# Side-chain replacements in an antibody Fv against glycine cleavage system H protein

The starting design is an antibody Fv, a pair of heavy-chain and light-chain variable domains, that cannot be placed with confidence on its target, the glycine cleavage system H protein of Acinetobacter baumannii. All structures and binding effects described here are computed predictions rather than measurements.

Target sequence: MNHPSELKYARTHEWVKIEGDLVITGITDHAQDELGDLVYVETPEVGSQVTAGEQAGVVESVKTASDIHAPVSGTVVEVNTDLEDDPDFVNEDPYGKGWIYKIKPDNIADVEKLLTNAEYEAGL

Starting design: VH: EVTLKESGPALVKPTQTLTLTCTFSGFDESFNDIRAGWIRQPPGKALEWLANIYWGDGKKYNPSLKNRLTISKDTSKNQVVLTMTNMDPVDTATYYCARRNILYFDVWGQGTMVTVSS VL: DIQMTQSPSSLSASVGDRVTITCLASEDVKDGVAWYQQKPGKAPKLLIYAADTLQSGVPSRFSGSGSGTDYTLTISSLQPEDFATYYCQQSRYKPFTFGGGTKVEIK

The two are predicted to dock like this:
Amino acid sequence: MNHPSELKYARTHEWVKIEGDLVITGITDHAQDELGDLVYVETPEVGSQVTAGEQAGVVESVKTASDIHAPVSGTVVEVNTDLEDDPDFVNEDPYGKGWIYKIKPDNIADVEKLLTNAEYEAGL
Amino acid sequence: EVTLKESGPALVKPTQTLTLTCTFSGFDESFNDIRAGWIRQPPGKALEWLANIYWGDGKKYNPSLKNRLTISKDTSKNQVVLTMTNMDPVDTATYYCARRNILYFDVWGQGTMVTVSS
Amino acid sequence: DIQMTQSPSSLSASVGDRVTITCLASEDVKDGVAWYQQKPGKAPKLLIYAADTLQSGVPSRFSGSGSGTDYTLTISSLQPEDFATYYCQQSRYKPFTFGGGTKVEIK
């Protein structure tokens, strides 16, 4: 399992990358491996508000579904539309092409409250 | 057990707007967590997917009908609502609501006949 | 749009016969296939999901198979109550298209 040290993590298996004043988020390598090949990714709507720890989307394989939770509160500013046609990017490249959506956080300092990779891996 | 019931049969004139409701009963979860869709079937023809609504107001539409469809939830009445504008005689069909479980529709309403004619 | 070409469009068979219905997807749908049974005047009923998984409460004479673009519903021993039209549906790519249906008539 690959959990980069430069990212932050939620216990619910979301990763966070800071890019300027935005948060980029997706599901971890552990989460995509547990789900298997994805066939559907439901993102939040651009312009909507998300709340930390609450459902913001869904990932689905042919037999299971899992909720995606927002890692921080904020406004959704971009979604990865490539996942409409190729949800496999989440399996193949969870931290790159498999990014799911971007948040303008209410408070960027909330990212510091998330788990390090070591803390995330210890809870697996 | 979960049951779904569409609003009663409708006779609609061309160009009018159709509004259908689907009332859910017998469910255990919060109604906001219900996932549902609408499917229609013209007489003697195959099924056609129209729209899905997901948790929290996530929505997907059949691209060929996107400009004419609106799907929503009315949590005060435990209803999923479909609105379809600019009805035409080719839209004459039985309209079903169905609960979505994972990627599939596991519980269906009985269907409601919509006839579009002058 | 992904086309689901279902064959045959109709068939007649005797009680006890093995019946095979096929669905050909125009693109790989990665096992995102369901099969529904619809009796006259009734709503569809889910039989099989994820290409091969039997829905709870469905008799074991029904089975699904296939992968990629080629999917099959099999009824191992046709019963009188299996008179119906059967539809496949792909749920991998929007719009979630149905096959044209296979009407099964009991001789």

Residues are numbered sequentially along each chain, not by an antibody scheme. Each round applies one or more replacements to the template, meaning the best design so far, and is judged against it.

## The heavy-chain CDR-H3 loop

Round 1 makes the replacement heavy-chain I102->N in CDR-H3, and predicted affinity stays as poor as the template's. A branched hydrocarbon becomes a polar amide, but neither version has a dependable position on the target, so there are no contacts to compare. The template keeps its isoleucine.

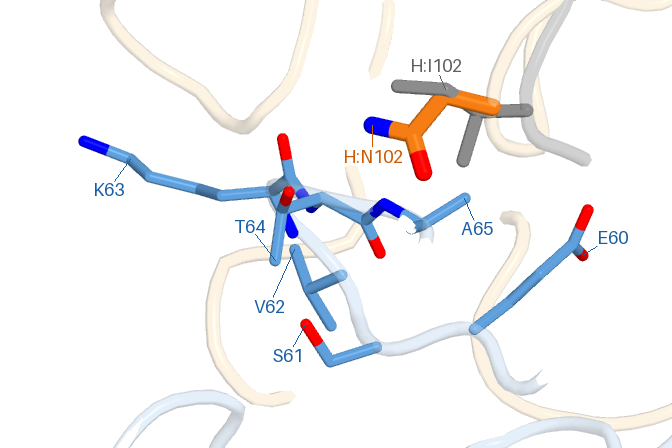
Heavy-chain I102->N is shown with the old side chain in gray, the new one in orange and target residues E60 to A65 in blue. The close-ups each come from a single predicted structure, whose polar contacts are dashed; the text follows the consensus of the predictions, so the two can differ.

Round 2 tries heavy-chain I102->G, and computed binding is equally poor. Removing the side chain should make the loop more flexible, yet the Fv still finds no settled placement. The template is unchanged.

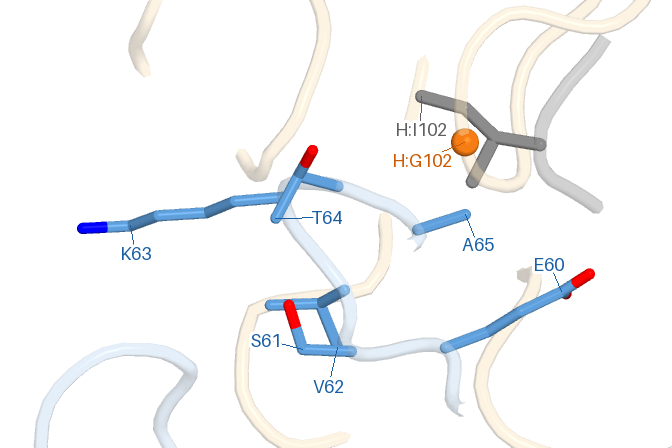
Heavy-chain I102->G is shown with target residues E60 to A65.

Round 3 introduces heavy-chain Y104->F, further along the same loop, with no change in predicted affinity. The ring remains and only its hydroxyl is lost. The binding mode is still unresolved, and the replacement is dropped.

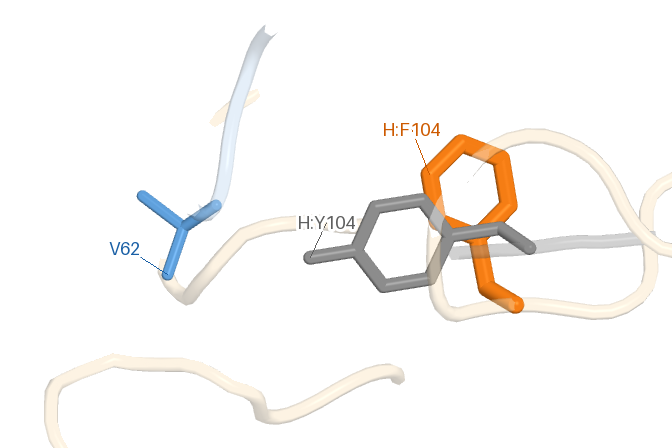
Heavy-chain Y104->F is shown with target V62.

Round 4 tests heavy-chain L103->H, which is predicted to bind just as poorly as the template. A polar ring in place of an aliphatic side chain yields no trustworthy interface, so leucine stays.

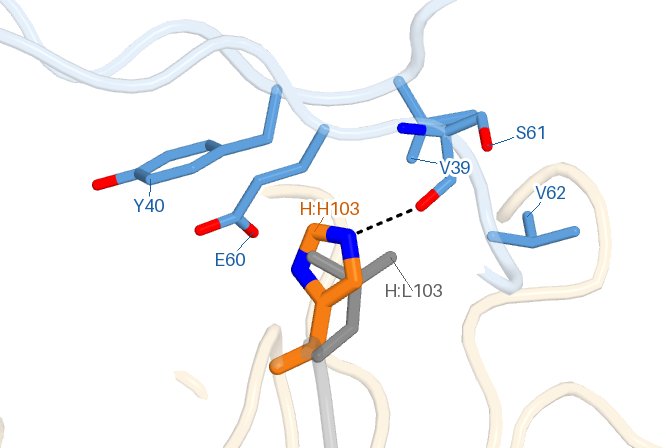
Heavy-chain L103->H is shown with target V39, Y40, E60, S61 and V62.

Round 5 makes heavy-chain Y104->M, and computed binding again remains at its poor starting level. A flexible hydrophobic side chain defines the complex no better than either aromatic ring. The starting design is still the template.

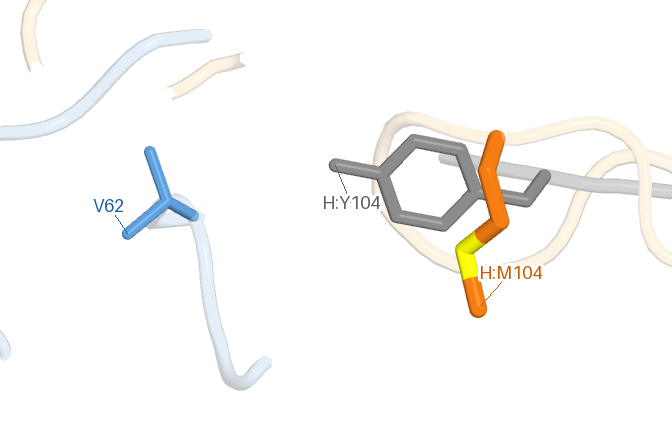
Heavy-chain Y104->M is shown with target V62.

## The heavy-chain CDR-H2 loop

Round 6 places heavy-chain W55->T in CDR-H2, and predicted affinity is no different. Exchanging the large indole for a small hydroxyl-bearing side chain leaves the placement uncertain, and tryptophan is retained.

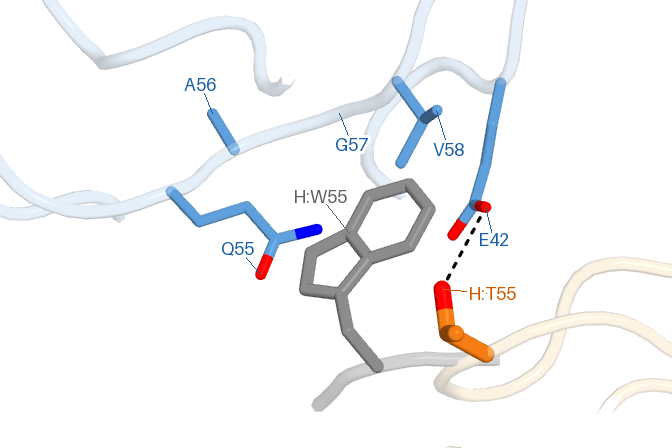
Heavy-chain W55->T is shown with target E42 and Q55 to V58.

Round 7 tries heavy-chain K60->R in the same loop, and predicted affinity increases. The Fv now takes up a credible position, with the arginine resting against target Y40, on a strand, and target E84, in a helix. Both lysine and arginine are positive, so charge alone is an unlikely explanation. The flat guanidinium group probably suits a site with both an aromatic ring and an acid better than lysine's compact amine does. This design becomes the template.

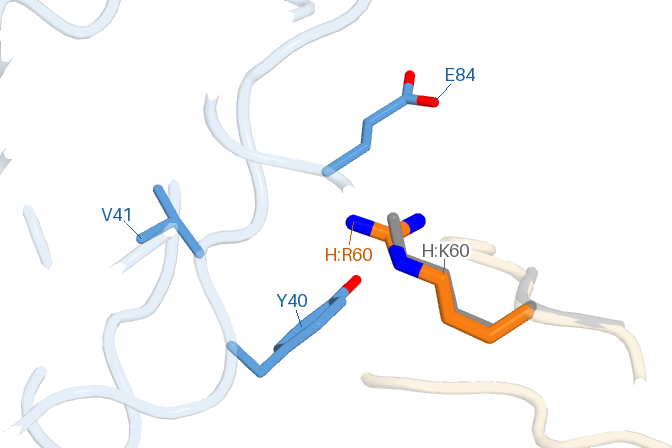
Heavy-chain K60->R is shown with target Y40, V41 and E84, with the old binder laid onto the new pose.

Round 8 introduces heavy-chain G58->N, also in CDR-H2, and the design is predicted to bind more tightly. The glycine forms a hydrogen bond to target E42 through its backbone. The asparagine instead lies against that glutamate and hydrogen-bonds to the backbone of target T43, just past the end of the strand. Heavy-chain R35, in CDR-H1, also gains a salt bridge to target E42. The short amide plausibly secures the loop here, with help from the new charge pair. The replacement is carried forward.

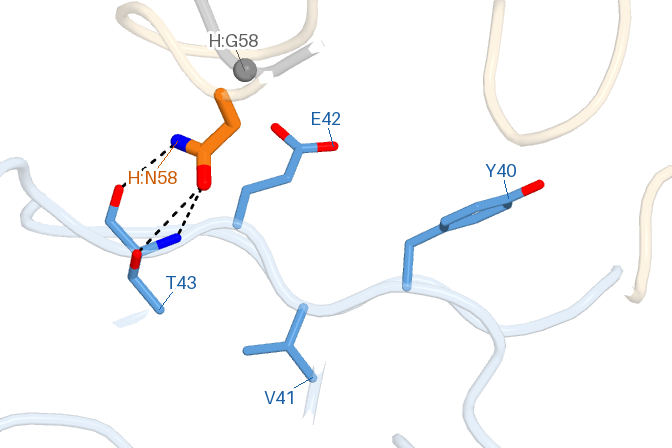
Heavy-chain G58->N is shown with target residues Y40 to T43.

## CDR-H2, CDR-H3 and CDR-L3

Round 9 combines heavy-chain W55->S, G56->L and I102->N with light-chain R92->K, and computed binding goes up. In CDR-H2, the serine keeps the tryptophan's backbone hydrogen bond to target E42 but gives up its packing against target E42 and Q55 to V58, along with a hydrogen bond to target Q55. The new leucine meets target E42, whereas the glycine had no lasting contact.

In CDR-H3, the asparagine makes no persistent contact, and the isoleucine's former partners, target K63 and T64, pass to heavy-chain L103, which leaves target V39. In CDR-L3, the lysine preserves the salt bridge to target D88 and trades contact with target V39 for a hydrogen bond to the backbone of target L38. Elsewhere, heavy-chain N58 reaches target Y40, and heavy-chain Y54 parts from target E42. The gain cannot be assigned to any single replacement, and all four enter the template.

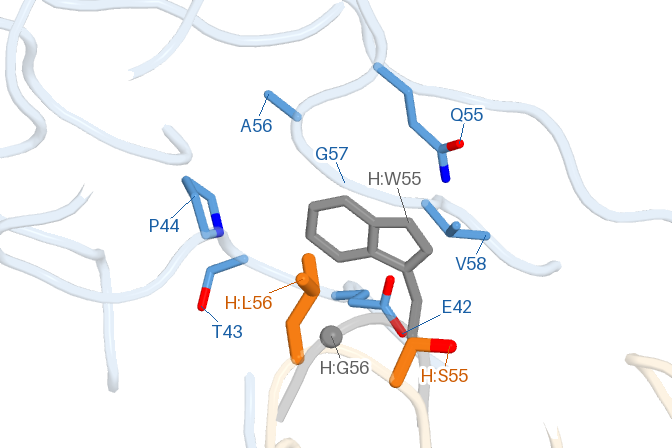
Heavy-chain W55->S and G56->L are shown with target E42 to P44 and Q55 to V58.

Round 10 tests heavy-chain S55->T, and predicted affinity decreases. Threonine keeps the backbone hydrogen bond to target E42 and adds one from its side chain. Heavy-chain R35 gains a hydrogen bond to target Y40 but loses its salt bridge to target E60. Heavy-chain L56 shifts from target E42 to P44, heavy-chain Y54 regains target E42, and heavy-chain N58 loses target Y40. The extra methyl group may rearrange the surrounding interface at a cost that outweighs the added hydrogen bonds. Serine stays.

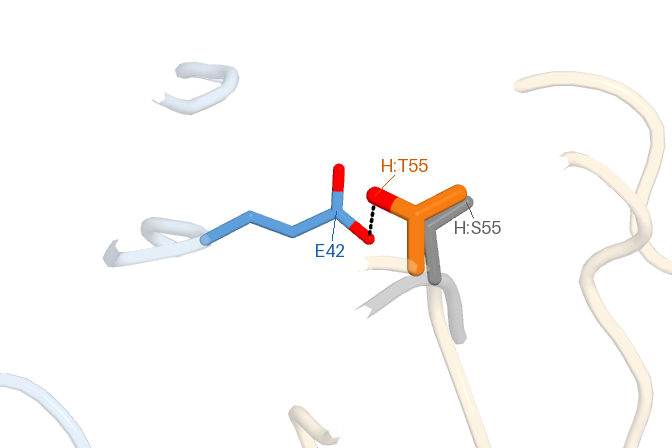
Heavy-chain S55->T is shown with target E42.

Round 11 makes heavy-chain L56->A, and predicted affinity is about the same. The leucine sits against target E42, while the alanine only grazes target T43, P44 and E45 in the adjoining loop. This suggests that the leucine's packing contributes little. The template keeps leucine.

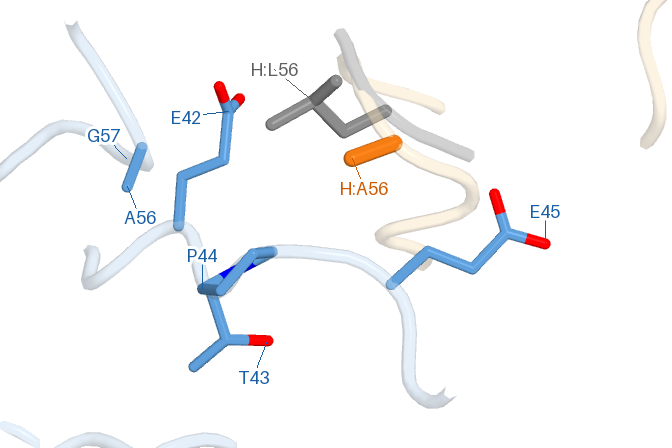
Heavy-chain L56->A is shown with target E42 to E45, A56 and G57.

Round 12 tries heavy-chain L103->T in CDR-H3, and the variant is predicted to bind more weakly. The leucine lies across target E60, V62, K63 and T64, whereas the threonine touches target V39 and hydrogen-bonds to the backbone of target S61. Heavy-chain Y104 picks up target V62, heavy-chain S55 and L56 gain hydrogen bonds to target E42, and heavy-chain D57 is no longer close to the like charge of target E45. However, heavy-chain N58 and R60 lose their hydrogen bonds to the backbone of target T43 and V41, respectively. Those losses and the reduced coverage of the target loop probably outweigh the gains. The replacement is discarded.

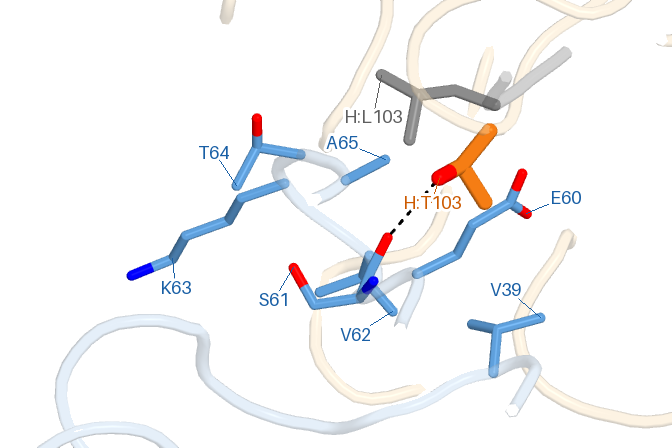
Heavy-chain L103->T is shown with target V39 and E60 to A65.

## CDR-L1, CDR-L2 and CDR-H2

Round 13 introduces light-chain K30->H in CDR-L1, and predicted affinity is much lower. Both side chains touch target D37, in a loop, and histidine adds a hydrogen bond, so the local contacts do not explain the drop. Across the interface, heavy-chain Y54, S55 and L56 gain interactions with target E42, while heavy-chain N58 loses target Y40 and heavy-chain L103 loses target E60 and K63. Histidine is mostly neutral, and removing a positive charge beside an acidic surface may compound these distant losses. Lysine is retained.

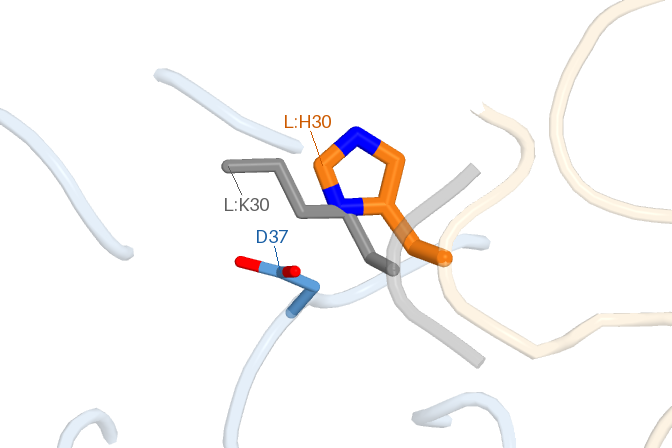
Light-chain K30->H is shown with target D37.

Round 14 combines heavy-chain N58->L with light-chain K30->R, G32->Y and A50->Q, and computed binding goes down sharply. The Fv can no longer be positioned reliably. In the template, heavy-chain N58 touches target Y40 and E42 and hydrogen-bonds to the backbone of target T43, a bond that a leucine side chain cannot form. Light-chain K30 meets target D37. Light-chain G32, in CDR-L1, just brushes target V62, and light-chain A50, in CDR-L2, skims target V62 and K63. A lost hydrogen bond or crowding by the larger side chains could be responsible, but the round isolates neither. None of the replacements is kept.

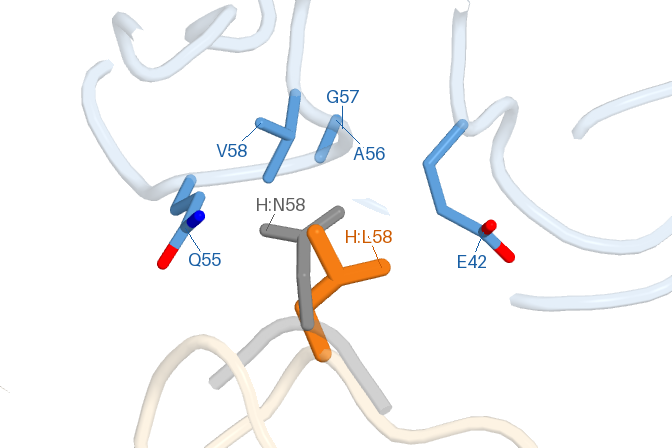
Heavy-chain N58->L is shown with target E42 and Q55 to V58, with the old binder laid onto the new pose.

## Heavy-chain contacts with the target's strands and loops

Round 15 tests heavy-chain N102->Y in CDR-H3, and predicted affinity is higher. Where the asparagine has no stable partner, the tyrosine lies against target E60, V62, K63 and T64 and hydrogen-bonds to the target backbone from S61 through T64. Heavy-chain L103 gives up target E60 and K63 and returns to target V39, and heavy-chain R100 loses a salt bridge to target E60. Meanwhile, heavy-chain N58 adds a hydrogen bond to target T43, and light-chain K30 forms a salt bridge with target D37. Tyrosine appears to suit this target loop by combining a broad packing surface with hydrogen bonding. The variant becomes the template.

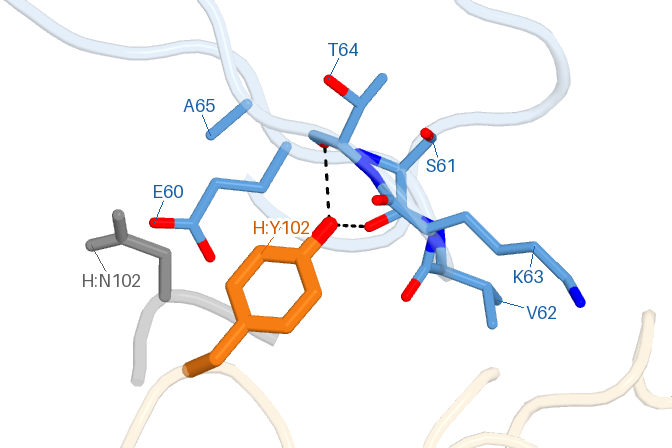
Heavy-chain N102->Y is shown with target residues E60 to A65.

Round 16 makes heavy-chain L56->Y in CDR-H2, and computed binding is essentially unchanged. The tyrosine rests against target E42 as the leucine does, while heavy-chain D57 loses its packing against target E45. Together with the alanine result, this points to a position that tolerates very different sizes. Leucine remains in the template.

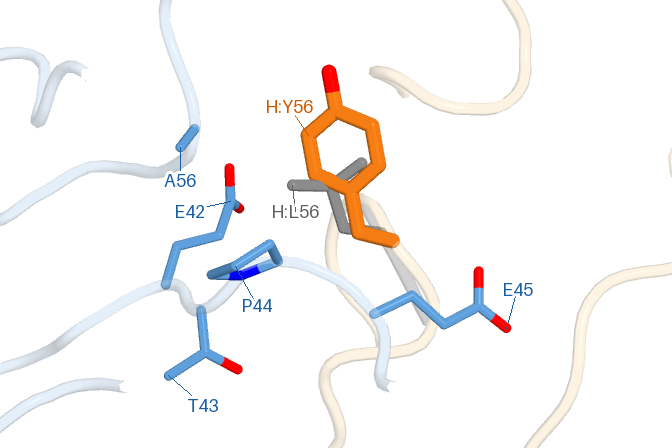
Heavy-chain L56->Y is shown with target E42 to E45 and A56.

## The interface as a whole

The best design is the template from round 15. Relative to the start, it carries heavy-chain W55->S, G56->L, G58->N, K60->R and I102->Y, together with light-chain R92->K. It is predicted to bind far more tightly than the starting design, and its interface is modelled with confidence.

Final design: VH: EVTLKESGPALVKPTQTLTLTCTFSGFDESFNDIRAGWIRQPPGKALEWLANIYSLDNKRYNPSLKNRLTISKDTSKNQVVLTMTNMDPVDTATYYCARRNYLYFDVWGQGTMVTVSS VL: DIQMTQSPSSLSASVGDRVTITCLASEDVKDGVAWYQQKPGKAPKLLIYAADTLQSGVPSRFSGSGSGTDYTLTISSLQPEDFATYYCQQSKYKPFTFGGGTKVEIK

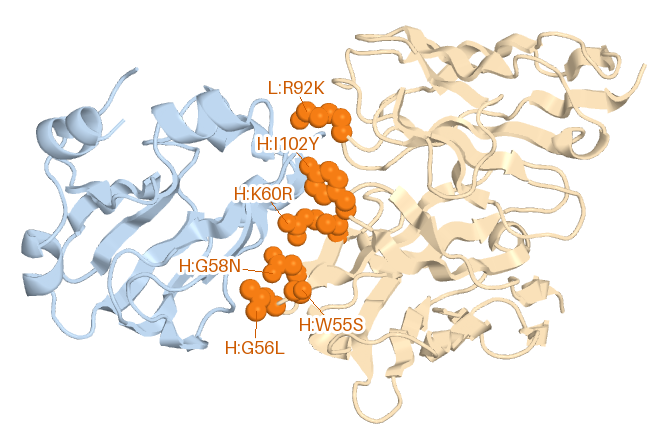
The final complex is shown with the target in pale blue, the binder in pale orange and the side chains that differ from the start as orange spheres.

The target offers an acidic surface built around its V39 to E42 strand and its S61 to T64 loop, and the predictions favor positive side chains facing the acids. Heavy-chain R35 pairs with target E42 and E60, while light-chain K30, K92 and K94 pair with target D37, D88 and D85, respectively. Of these, only light-chain K30 is tested alone. At heavy-chain position 60, arginine is favored over lysine, lying against target Y40 and E84 and hydrogen-bonding to the backbone of target V41.

The predictions also favor residues that both pack and engage exposed target backbone: asparagine at heavy-chain position 58, beside target T43, and tyrosine at heavy-chain position 102, along the target's S61 to T64 loop. Next to that tyrosine, a hydrophobic leucine at heavy-chain position 103 covers target V39 and V62. Heavy-chain position 56 is permissive, accepting alanine, leucine or tyrosine with similar predicted affinity.

The changes to avoid, according to the predictions, are threonine in place of heavy-chain S55 or L103, histidine in place of light-chain K30, and the combination that removes the amide of heavy-chain N58 while enlarging side chains in CDR-L1 and CDR-L2. Each of those three single replacements adds a local hydrogen bond yet lowers predicted affinity, so a new bond appears worthwhile only when it outweighs the packing and charge interactions it disturbs.